# Mutating an antibody against a Rhodospirillum rubrum protein

The target is the twin-arginine translocation pathway signal protein of Rhodospirillum rubrum.

Target sequence (residues written without a prefix): MSWSRRQALVLLAGALVPAGCGFRPMLADRPGAAGRGGASGALAGIYVHSVTYSKEEDARFGQEIRNALIDRLGLPDQPTYGLTLVGSLIRRSSGITKRDRTTRYTMSASITFQLRALDRAGVQPPKPLLSGTETSWAAYDVIGSPFANEMNERDAVSRTAEQIADQLYTRLGAYFSQAPAPAGRVL

Starting antibody Fv (heavy chain H: and light chain L:, each numbered sequentially): VH: QVQLKQSGAELVRPGASVKLSCKASGYTFNFRNMNWLKKRPGQGLEWIARIYLDTGGAYYNENFKDKATLTAEKSSSNVYMQLSSLTSEDSAVYFCARPAPGLPPGSGRALAVWGTGTTVTVSS VL: DIVMTQSQKFMSTSGGDRVSITCKTSQNVFTPVAWFQQKPGQSPKLLIYSASNRYTGVSDRFTGSGSGTEFIFTISYAQSEDLADYFCHQTGQTPQTFGAGTKLELK

A model of the two together, with the target as the first chain:
Amino acid sequence: MSWSRRQALVLLAGALVPAGCGFRPMLADRPGAAGRGGASGALAGIYVHSVTYSKEEDARFGQEIRNALIDRLGLPDQPTYGLTLVGSLIRRSSGITKRDRTTRYTMSASITFQLRALDRAGVQPPKPLLSGTETSWAAYDVIGSPFANEMNERDAVSRTAEQIADQLYTRLGAYFSQAPAPAGRVL
Amino acid sequence: QVQLKQSGAELVRPGASVKLSCKASGYTFNFRNMNWLKKRPGQGLEWIARIYLDTGGAYYNENFKDKATLTAEKSSSNVYMQLSSLTSEDSAVYFCARPAPGLPPGSGRALAVWGTGTTVTVSS
Amino acid sequence: DIVMTQSQKFMSTSGGDRVSITCKTSQNVFTPVAWFQQKPGQSPKLLIYSASNRYTGVSDRFTGSGSGTEFIFTISYAQSEDLADYFCHQTGQTPQTFGAGTKLELK
Repeated sequence: MSWSRRQALVLLAGALVPAGCGFRPMLADRPGAAGRGGASGALAGIYVHSVTYSKEEDARFGQEIRNALIDRLGLPDQPTYGLTLVGSLIRRSSGITKRDRTTRYTMSASITFQLRALDRAGVQPPKPLLSGTETSWAAYDVIGSPFANEMNERDAVSRTAEQIADQLYTRLGAYFSQAPAPAGRVL
Repeated sequence: QVQLKQSGAELVRPGASVKLSCKASGYTFNFRNMNWLKKRPGQGLEWIARIYLDTGGAYYNENFKDKATLTAEKSSSNVYMQLSSLTSEDSAVYFCARPAPGLPPGSGRALAVWGTGTTVTVSS
Repeated sequence: DIVMTQSQKFMSTSGGDRVSITCKTSQNVFTPVAWFQQKPGQSPKLLIYSASNRYTGVSDRFTGSGSGTEFIFTISYAQSEDLADYFCHQTGQTPQTFGAGTKLELK
């Protein structure tokens, strides 16, 4: 009985492991694509850093933003860009009873971001390619039980996080879809 | 290998609630999110919601905000969707689905792994 | 919401021919568009992601192209196992949305 079939299957499985080529496809476009094929390749190269925040209570918002962005952008093995994020979350009373009890809050969420190209060693240069702020608002009621009020607040956090992630992803897509006039497209 | 096992078919009355389950197996640390989708005959898929297991954060399609509630048990890799106030419009096949852990960057939320589907029939 | 329109509900093939299915979006989609195959009684199967990338194990007979508001899925030579529903999907904006599908039938 030949042992080589079992060992050949093991060797074949080992040979199917990518042979140390650290590169993934950089481009999804075809020749003649309307100049937009490179945007998906560039977006795929963005590493999303952990969100920086000033208050520990904003950690959940930061985690939800990063999750939403990673869900859209992925986790690149060999990133070509870095995206740094600073988050803040502000709650303000926006509805009261005649007895001055808050019945409704407006939650204002913001993310300040910077996109930078990475060099050969992955070190970020000092000047960002794109920077800005994305904001979102959500209201929630606090007229129920303490548990219901907590769930309403968590839902508002989630709603603002998703809205900001949509906005930021669209802005990044628009940025990489634009061809710089003399420099050409960055991949 | 990620596999998604869904709970069995449900026959329910109008106005009732039902809780559907989706159990993930075959990985541990790369499971980040689970999506729920609705399919009625002759219609396209509708995305209902997504939940992240690390935070419990759930994100809902506005059209399902008052219909669906997602929960998760991270320890058992189970995700649940409760559908409330059922009507005949809720009769459908419901899928859980997620991105594969090994999808290349830039695949976005491409849903590579699907459950087998759970048929819900709301009989009048 | 972003509407994903597949104008052809049905398409016919005699086998061995080239089949192309178009998905138009109601607004510019910067995010990857995916294409799925679904056979009766089965779960959807991912074929194409990021508009043009084949998922692991998918035949090179399946290709995707397009950007912005128009995306095209092509079967270079259709075979009997390709008789199924095909639909597009966008993931860049919430809610995620799907085309209504195109059923590929034997002529």

All structures and outcomes here were predicted by computer, and none has been tested in an experiment.

Trial 1. H:G57→N/L:N28→E changed a CDR-H2 glycine that grazed R60, E64 and S158, and a CDR-L1 asparagine with no lasting target contact. In a word, the prediction was worse, so the starting design remained the reference, the best so far. The variant could not be placed reliably. A side chain at H:57 may have crowded the target, though the added light-chain charge could also have mattered.

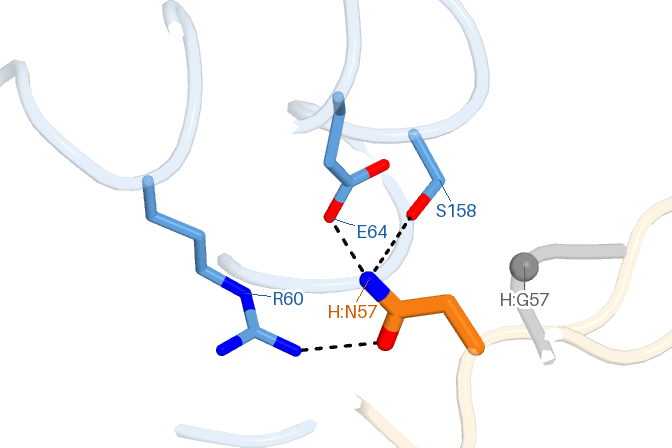
H:G57→N near R60, E64 and S158, with the old side chain gray, the new one orange and target residues blue. Each close-up shows one of several predicted models, with close polar atoms joined by dashes; a bond that most other predictions lack is treated as absent in the text.

Trial 2. H:Y59→V/L:F30→L shrank two aromatics. In CDR-H2, H:Y59 had hydrogen-bonded to E64 and rested against S158 and E162, while L:F30 had covered T170, G173 and A174. This variant was expected to bind more strongly, and it became the reference. The pose shifted, with the valine against E162 and the leucine against G173. Since both touched less than before, any benefit may have come from letting the antibody settle differently.

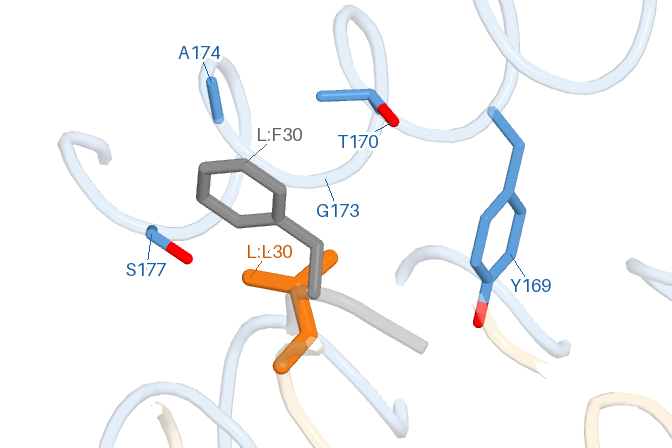
L:F30→L beside Y169, T170, G173, A174 and S177.

Trial 3. H:F31→D/H:V59→Y replaced a CDR-H1 phenylalanine that brushed Q63, R66 and N67, and the valine against E162. Placed in the reference, the pair shifted predicted binding very unfavorably and was dropped. The tyrosine regained its old contacts, while the aspartate found no steady partner. L:L30 picked up T170, and H:T55 lost its packing against E64. These modest changes did not explain so large a decline.

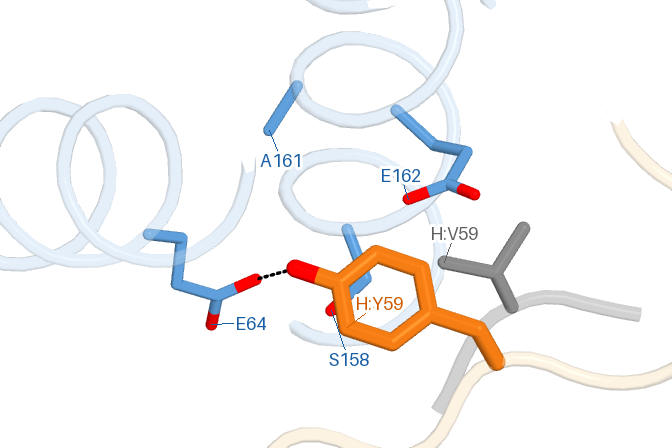
H:V59→Y among E64, S158, A161 and E162.

Trial 4. H:G108→I/H:R109→Y altered CDR-H3. The glycine had skimmed D71 and R72. The arginine had lain against both, despite sharing R72's charge, and formed salt bridges with D71 and E162. The short verdict from the prediction was worse, and the reference stood. In a shifted pose, the isoleucine met D71, while the tyrosine lay against D71 and R72 and hydrogen-bonded to the R72 backbone. The added packing probably could not replace a positive charge between acidic residues.

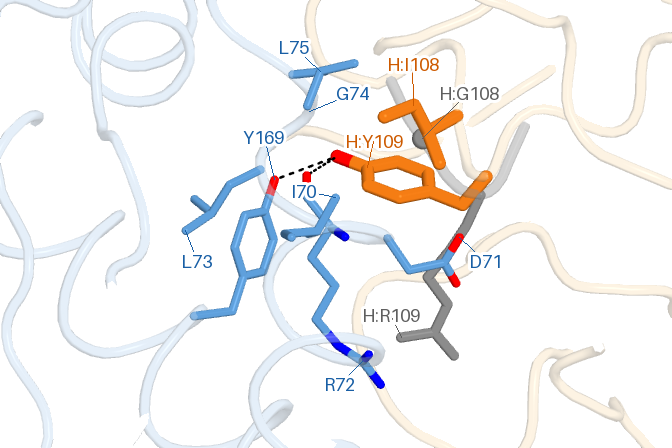
H:R109→Y and H:G108→I near D71, R72 and L73, with the old binder laid onto the new pose.

Trial 5. H:G106→Y/L:T31→N changed a CDR-H3 glycine in light contact with L73 and a CDR-L1 threonine hydrogen-bonded to S40. Predicted binding was far weaker than the reference's, and neither mutation was kept. No dependable pose emerged. A tyrosine may have been too bulky for that turn of the loop, or the asparagine may have failed to hold S40.

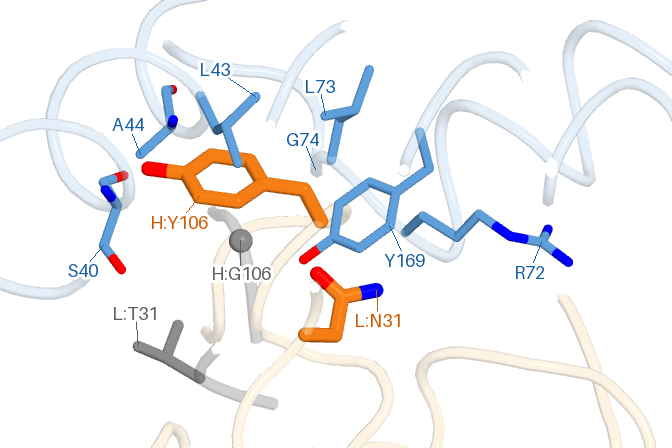
H:G106→Y and L:T31→N near S40, L73 and Y169, with the variant laid onto the earlier design's pose.

Trial 6. H:Y52→F/L:P32→N removed a CDR-H2 hydroxyl and a CDR-L1 proline. H:Y52 had rested on N67 and D71, hydrogen-bonding to the latter, and L:P32 had leaned on Y169. Together the mutations moved predicted binding favorably, making a new reference. As the pose shifted, the phenylalanine settled over N67 and A68, and the asparagine added a hydrogen bond to its packing against Y169. H:T55 gained a hydrogen bond to E64, and H:R50 moved clear of the like-charged R72, although H:R109 lost its bridge to D71. Better-matched polar contacts plausibly helped, but neither mutation was tried alone.

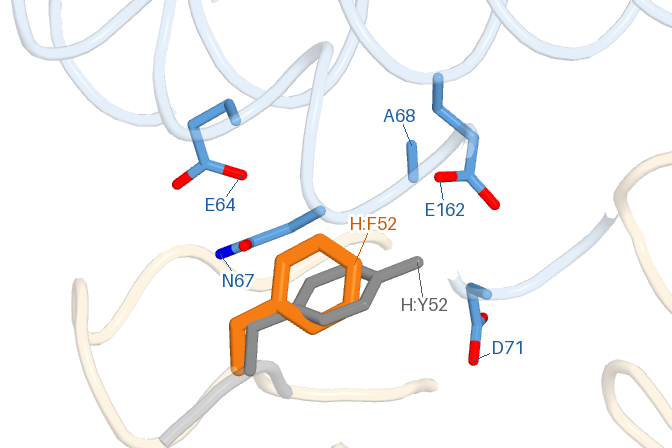
H:Y52→F beside E64, N67, A68, D71 and E162.

Trial 7. H:V59→H/L:T94→Q replaced the valine, now against S158 and E162, and a CDR-L3 threonine hydrogen-bonded to R72, E162 and D166. The computed result, in brief, was much worse, leaving the reference unchanged. The histidine touched only E162, and the glutamine kept E162 and D166 but lost R72. The pose moved, L:N32 stopped packing against Y169, and H:R109 traded its bridges to E162 and D166 for one to D71. The longer glutamine may have disturbed a charged cluster that the compact threonine fitted.

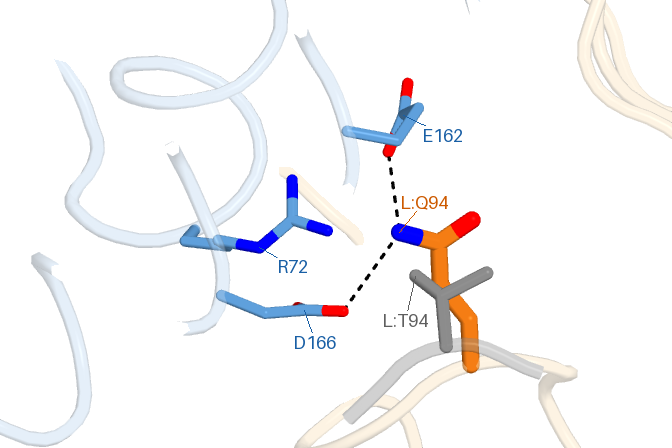
L:T94→Q beside R72, E162 and D166.

Trial 8. H:F31→D/H:V59→Y was tried again on the newer reference, where H:F31 had no regular target contact and H:V59 touched S158 and E162. This time the variant was expected to bind more strongly, and it became the reference. The aspartate again had no steady partner, but the tyrosine now lay against R159 and E162. H:G106 gained a backbone-to-backbone hydrogen bond with L73, while H:R109 lost D166 and L:Q93 lost D166 and T170. The backgrounds in trials 3 and 8 differed only by H:Y52→F/L:P32→N, so that pair reversed the effect, perhaps by giving the tyrosine a different place to sit.

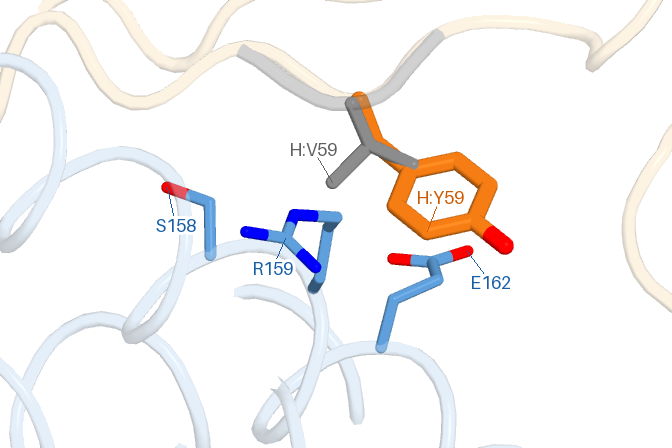
H:V59→Y beside S158, R159 and E162.

Trial 9. H:F52→H/H:G108→V changed the ring covering N67 and A68 and the glycine grazing D71 and R72. In the reference, these mutations sharply weakened predicted binding and were discarded. The variant's position was uncertain. Histidine may have been too polar for the patch around A68. Alternatively, H:108 may have had little tolerance for a branched side chain, which would also fit trial 4.

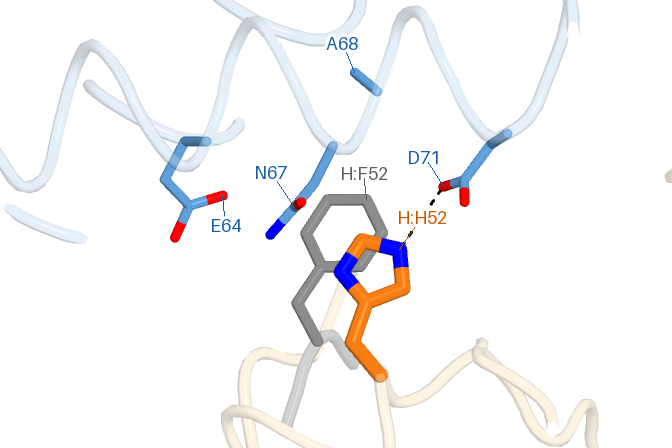
H:F52→H beside E64, N67, A68 and D71.

Trial 10. H:N33→D/L:L30→M replaced a CDR-H1 asparagine hydrogen-bonded to D71 and a leucine loosely touching L43, Y169, G173 and S177. The prediction came down to much worse, and the reference held. There was no trustworthy pose to inspect. The aspartate was the likelier cause, since it swapped a hydrogen-bond donor for a negative charge facing the negative D71.

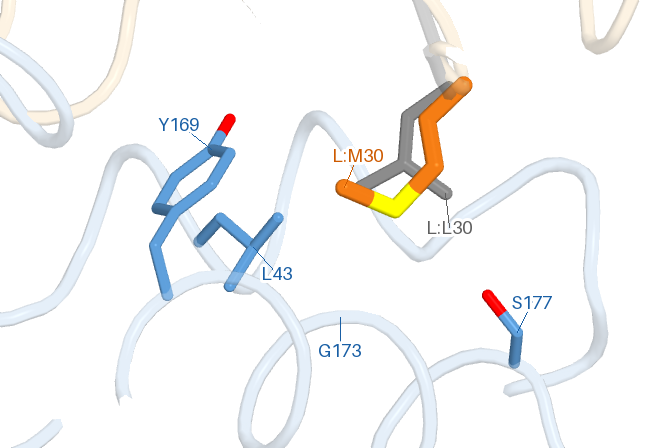
L:L30→M near L43, Y169, G173 and S177, with the variant laid onto the earlier design's pose.

Trial 11. H:D54→K/L:T94→R put long, positive side chains in place of a CDR-H2 aspartate hydrogen-bonded to Q63 and N67, and the threonine bonded to R72, E162 and D166. Expected binding fell far below the reference's, so the pair was set aside. The model found no convincing placement. Lysine cannot accept hydrogen bonds as aspartate does, and arginine may have been both too large for its site and repelled by R72.

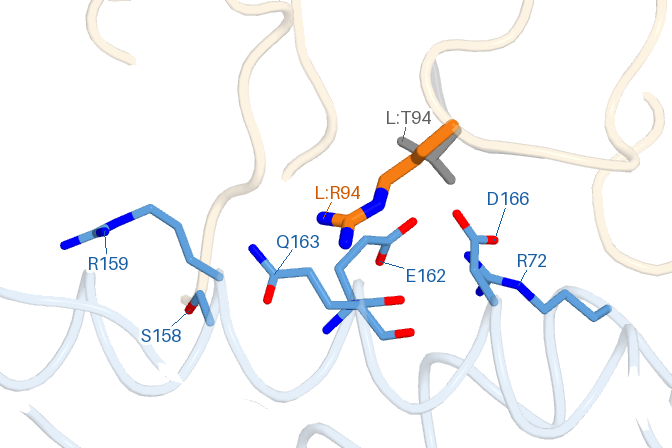
L:T94→R near R72, E162 and D166, with the variant laid onto the earlier design's pose.

Trial 12. H:D54→N/H:P105→F neutralized that same aspartate and replaced a CDR-H3 proline nestled against A44 and P76. Added to the reference, they shifted predicted binding unfavorably and were not kept. The asparagine held N67 but lost Q63, the phenylalanine made no lasting contact, and H:G106 lost its backbone bond to L73. The rigid proline may have been shaping the loop for that bond, though the loss of Q63 could also have contributed.

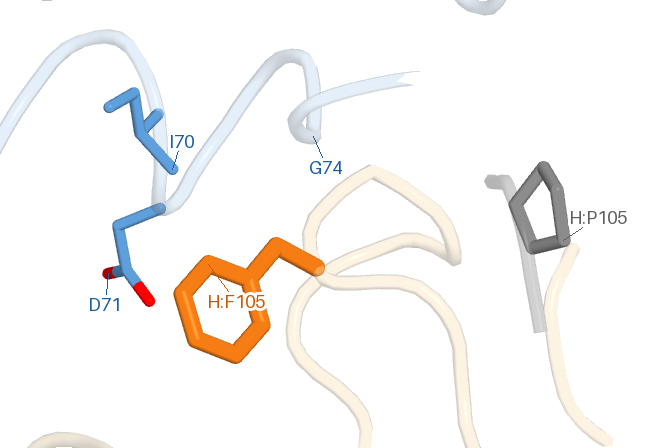
H:P105→F with I70, D71 and G74, the old binder laid onto the new pose.

Trial 13. H:G56→D/H:Y59→T changed a CDR-H2 glycine just reaching R60 and the tyrosine against R159 and E162. One word for the predicted outcome was worse, and the reference stayed. The aspartate formed no salt bridge with R60, and the threonine touched only E162. The pose shifted, and H:G106 again lost its bond to L73. The tyrosine's reach may have mattered in this background, or the loop may have needed glycine's flexibility.

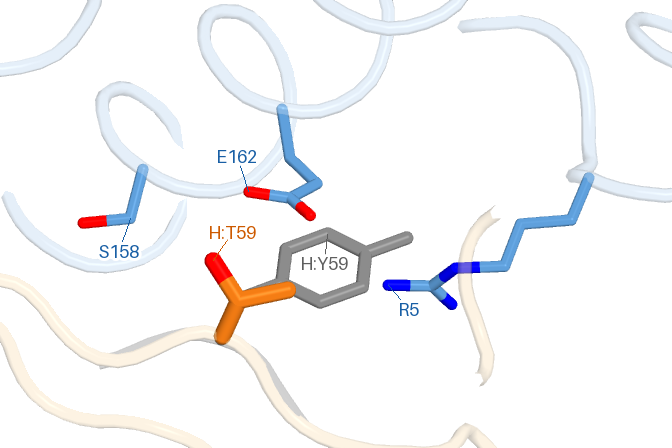
H:Y59→T with R5, S158 and E162, the old binder laid onto the new pose.

Trial 14. H:T55→A/H:A58→T altered two CDR-H2 residues. H:T55 had packed against Q63 and E64, hydrogen-bonding to E64 and, through backbone, to R60, while H:A58 had only brushed D155 and S158. The variant was expected to bind much more weakly than the reference and was rejected. Its pose was unresolved. Alanine lacks the threonine's hydroxyl and some of its packing surface, a plausible cause, though extra bulk at H:58 could not be excluded.

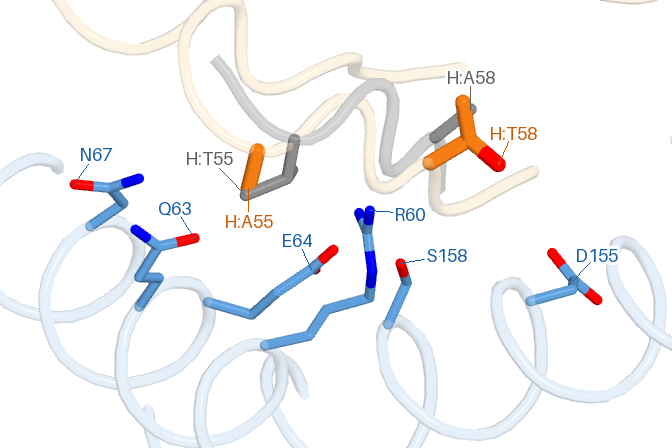
H:T55→A and H:A58→T among R60, Q63, E64, N67, D155 and S158.

Trial 15. H:R50→H/H:R109→N removed the CDR-H2 and CDR-H3 arginines that formed salt bridges with E162. H:R109 had also lain against D71 and R72, with a backbone-to-backbone bond to D71. Introduced into the reference, the pair made predicted binding far poorer and was dropped. No reliable pose was found. Both replacements were shorter and largely uncharged, which probably left E162 without its positive partners.

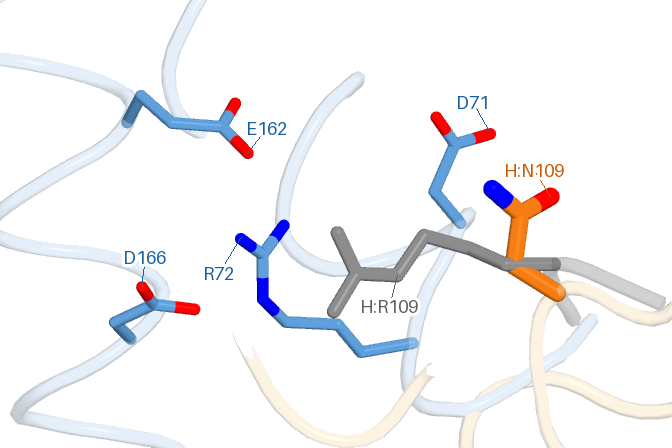
H:R109→N near D71, R72, E162 and D166, with the variant laid onto the earlier design's pose.

The best design was the one from trial 8, with a confidently modelled interface and far better predicted binding than the start. It carried H:F31→D/H:Y52→F/L:F30→L/L:P32→N, with H:59 back at its original tyrosine.

Final sequence: VH: QVQLKQSGAELVRPGASVKLSCKASGYTFNDRNMNWLKKRPGQGLEWIARIFLDTGGAYYNENFKDKATLTAEKSSSNVYMQLSSLTSEDSAVYFCARPAPGLPPGSGRALAVWGTGTTVTVSS VL: DIVMTQSQKFMSTSGGDRVSITCKTSQNVLTNVAWFQQKPGQSPKLLIYSASNRYTGVSDRFTGSGSGTEFIFTISYAQSEDLADYFCHQTGQTPQTFGAGTKLELK

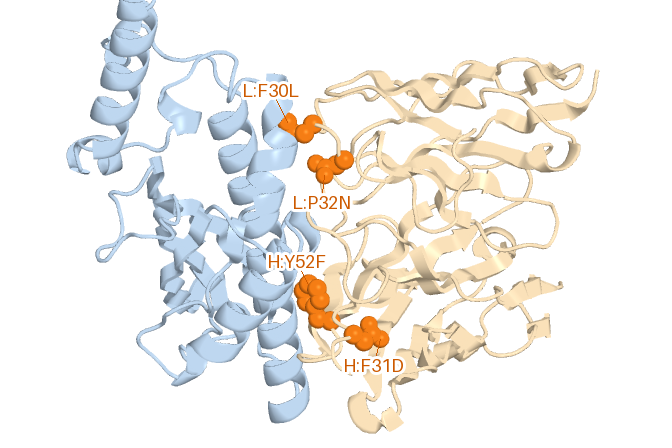
The final complex, with the target pale blue, the binder pale orange and side chains that differ from the start as orange spheres.

For this target, the predictions favored positive charge facing E162, supplied by H:R50 and H:R109, and a compact hydroxyl side chain at L:94 among R72, E162 and D166. Along the helix from R60 to D71, they favored threonine at H:55, aspartate at H:54, a nonpolar ring at H:52, and hydrogen-bond donors at H:R32 and H:N33 for N67 and D71. Elsewhere, H:P105 fitted against A44 and P76, H:G106 bonded to the L73 backbone, and the small polar L:T31 and L:N32 held S40 and Y169. The preferred side chain at H:59 depended on its background, with tyrosine suiting the final pose.

The predictions disfavored removing the arginines, placing an acid opposite D71, lengthening L:94, and adding side chains to the glycines at H:56, H:57, H:106 and H:108. Because every trial changed two residues, these preferences remain inferences, and a pair that fares badly in one background may be worth retrying after the pose has moved.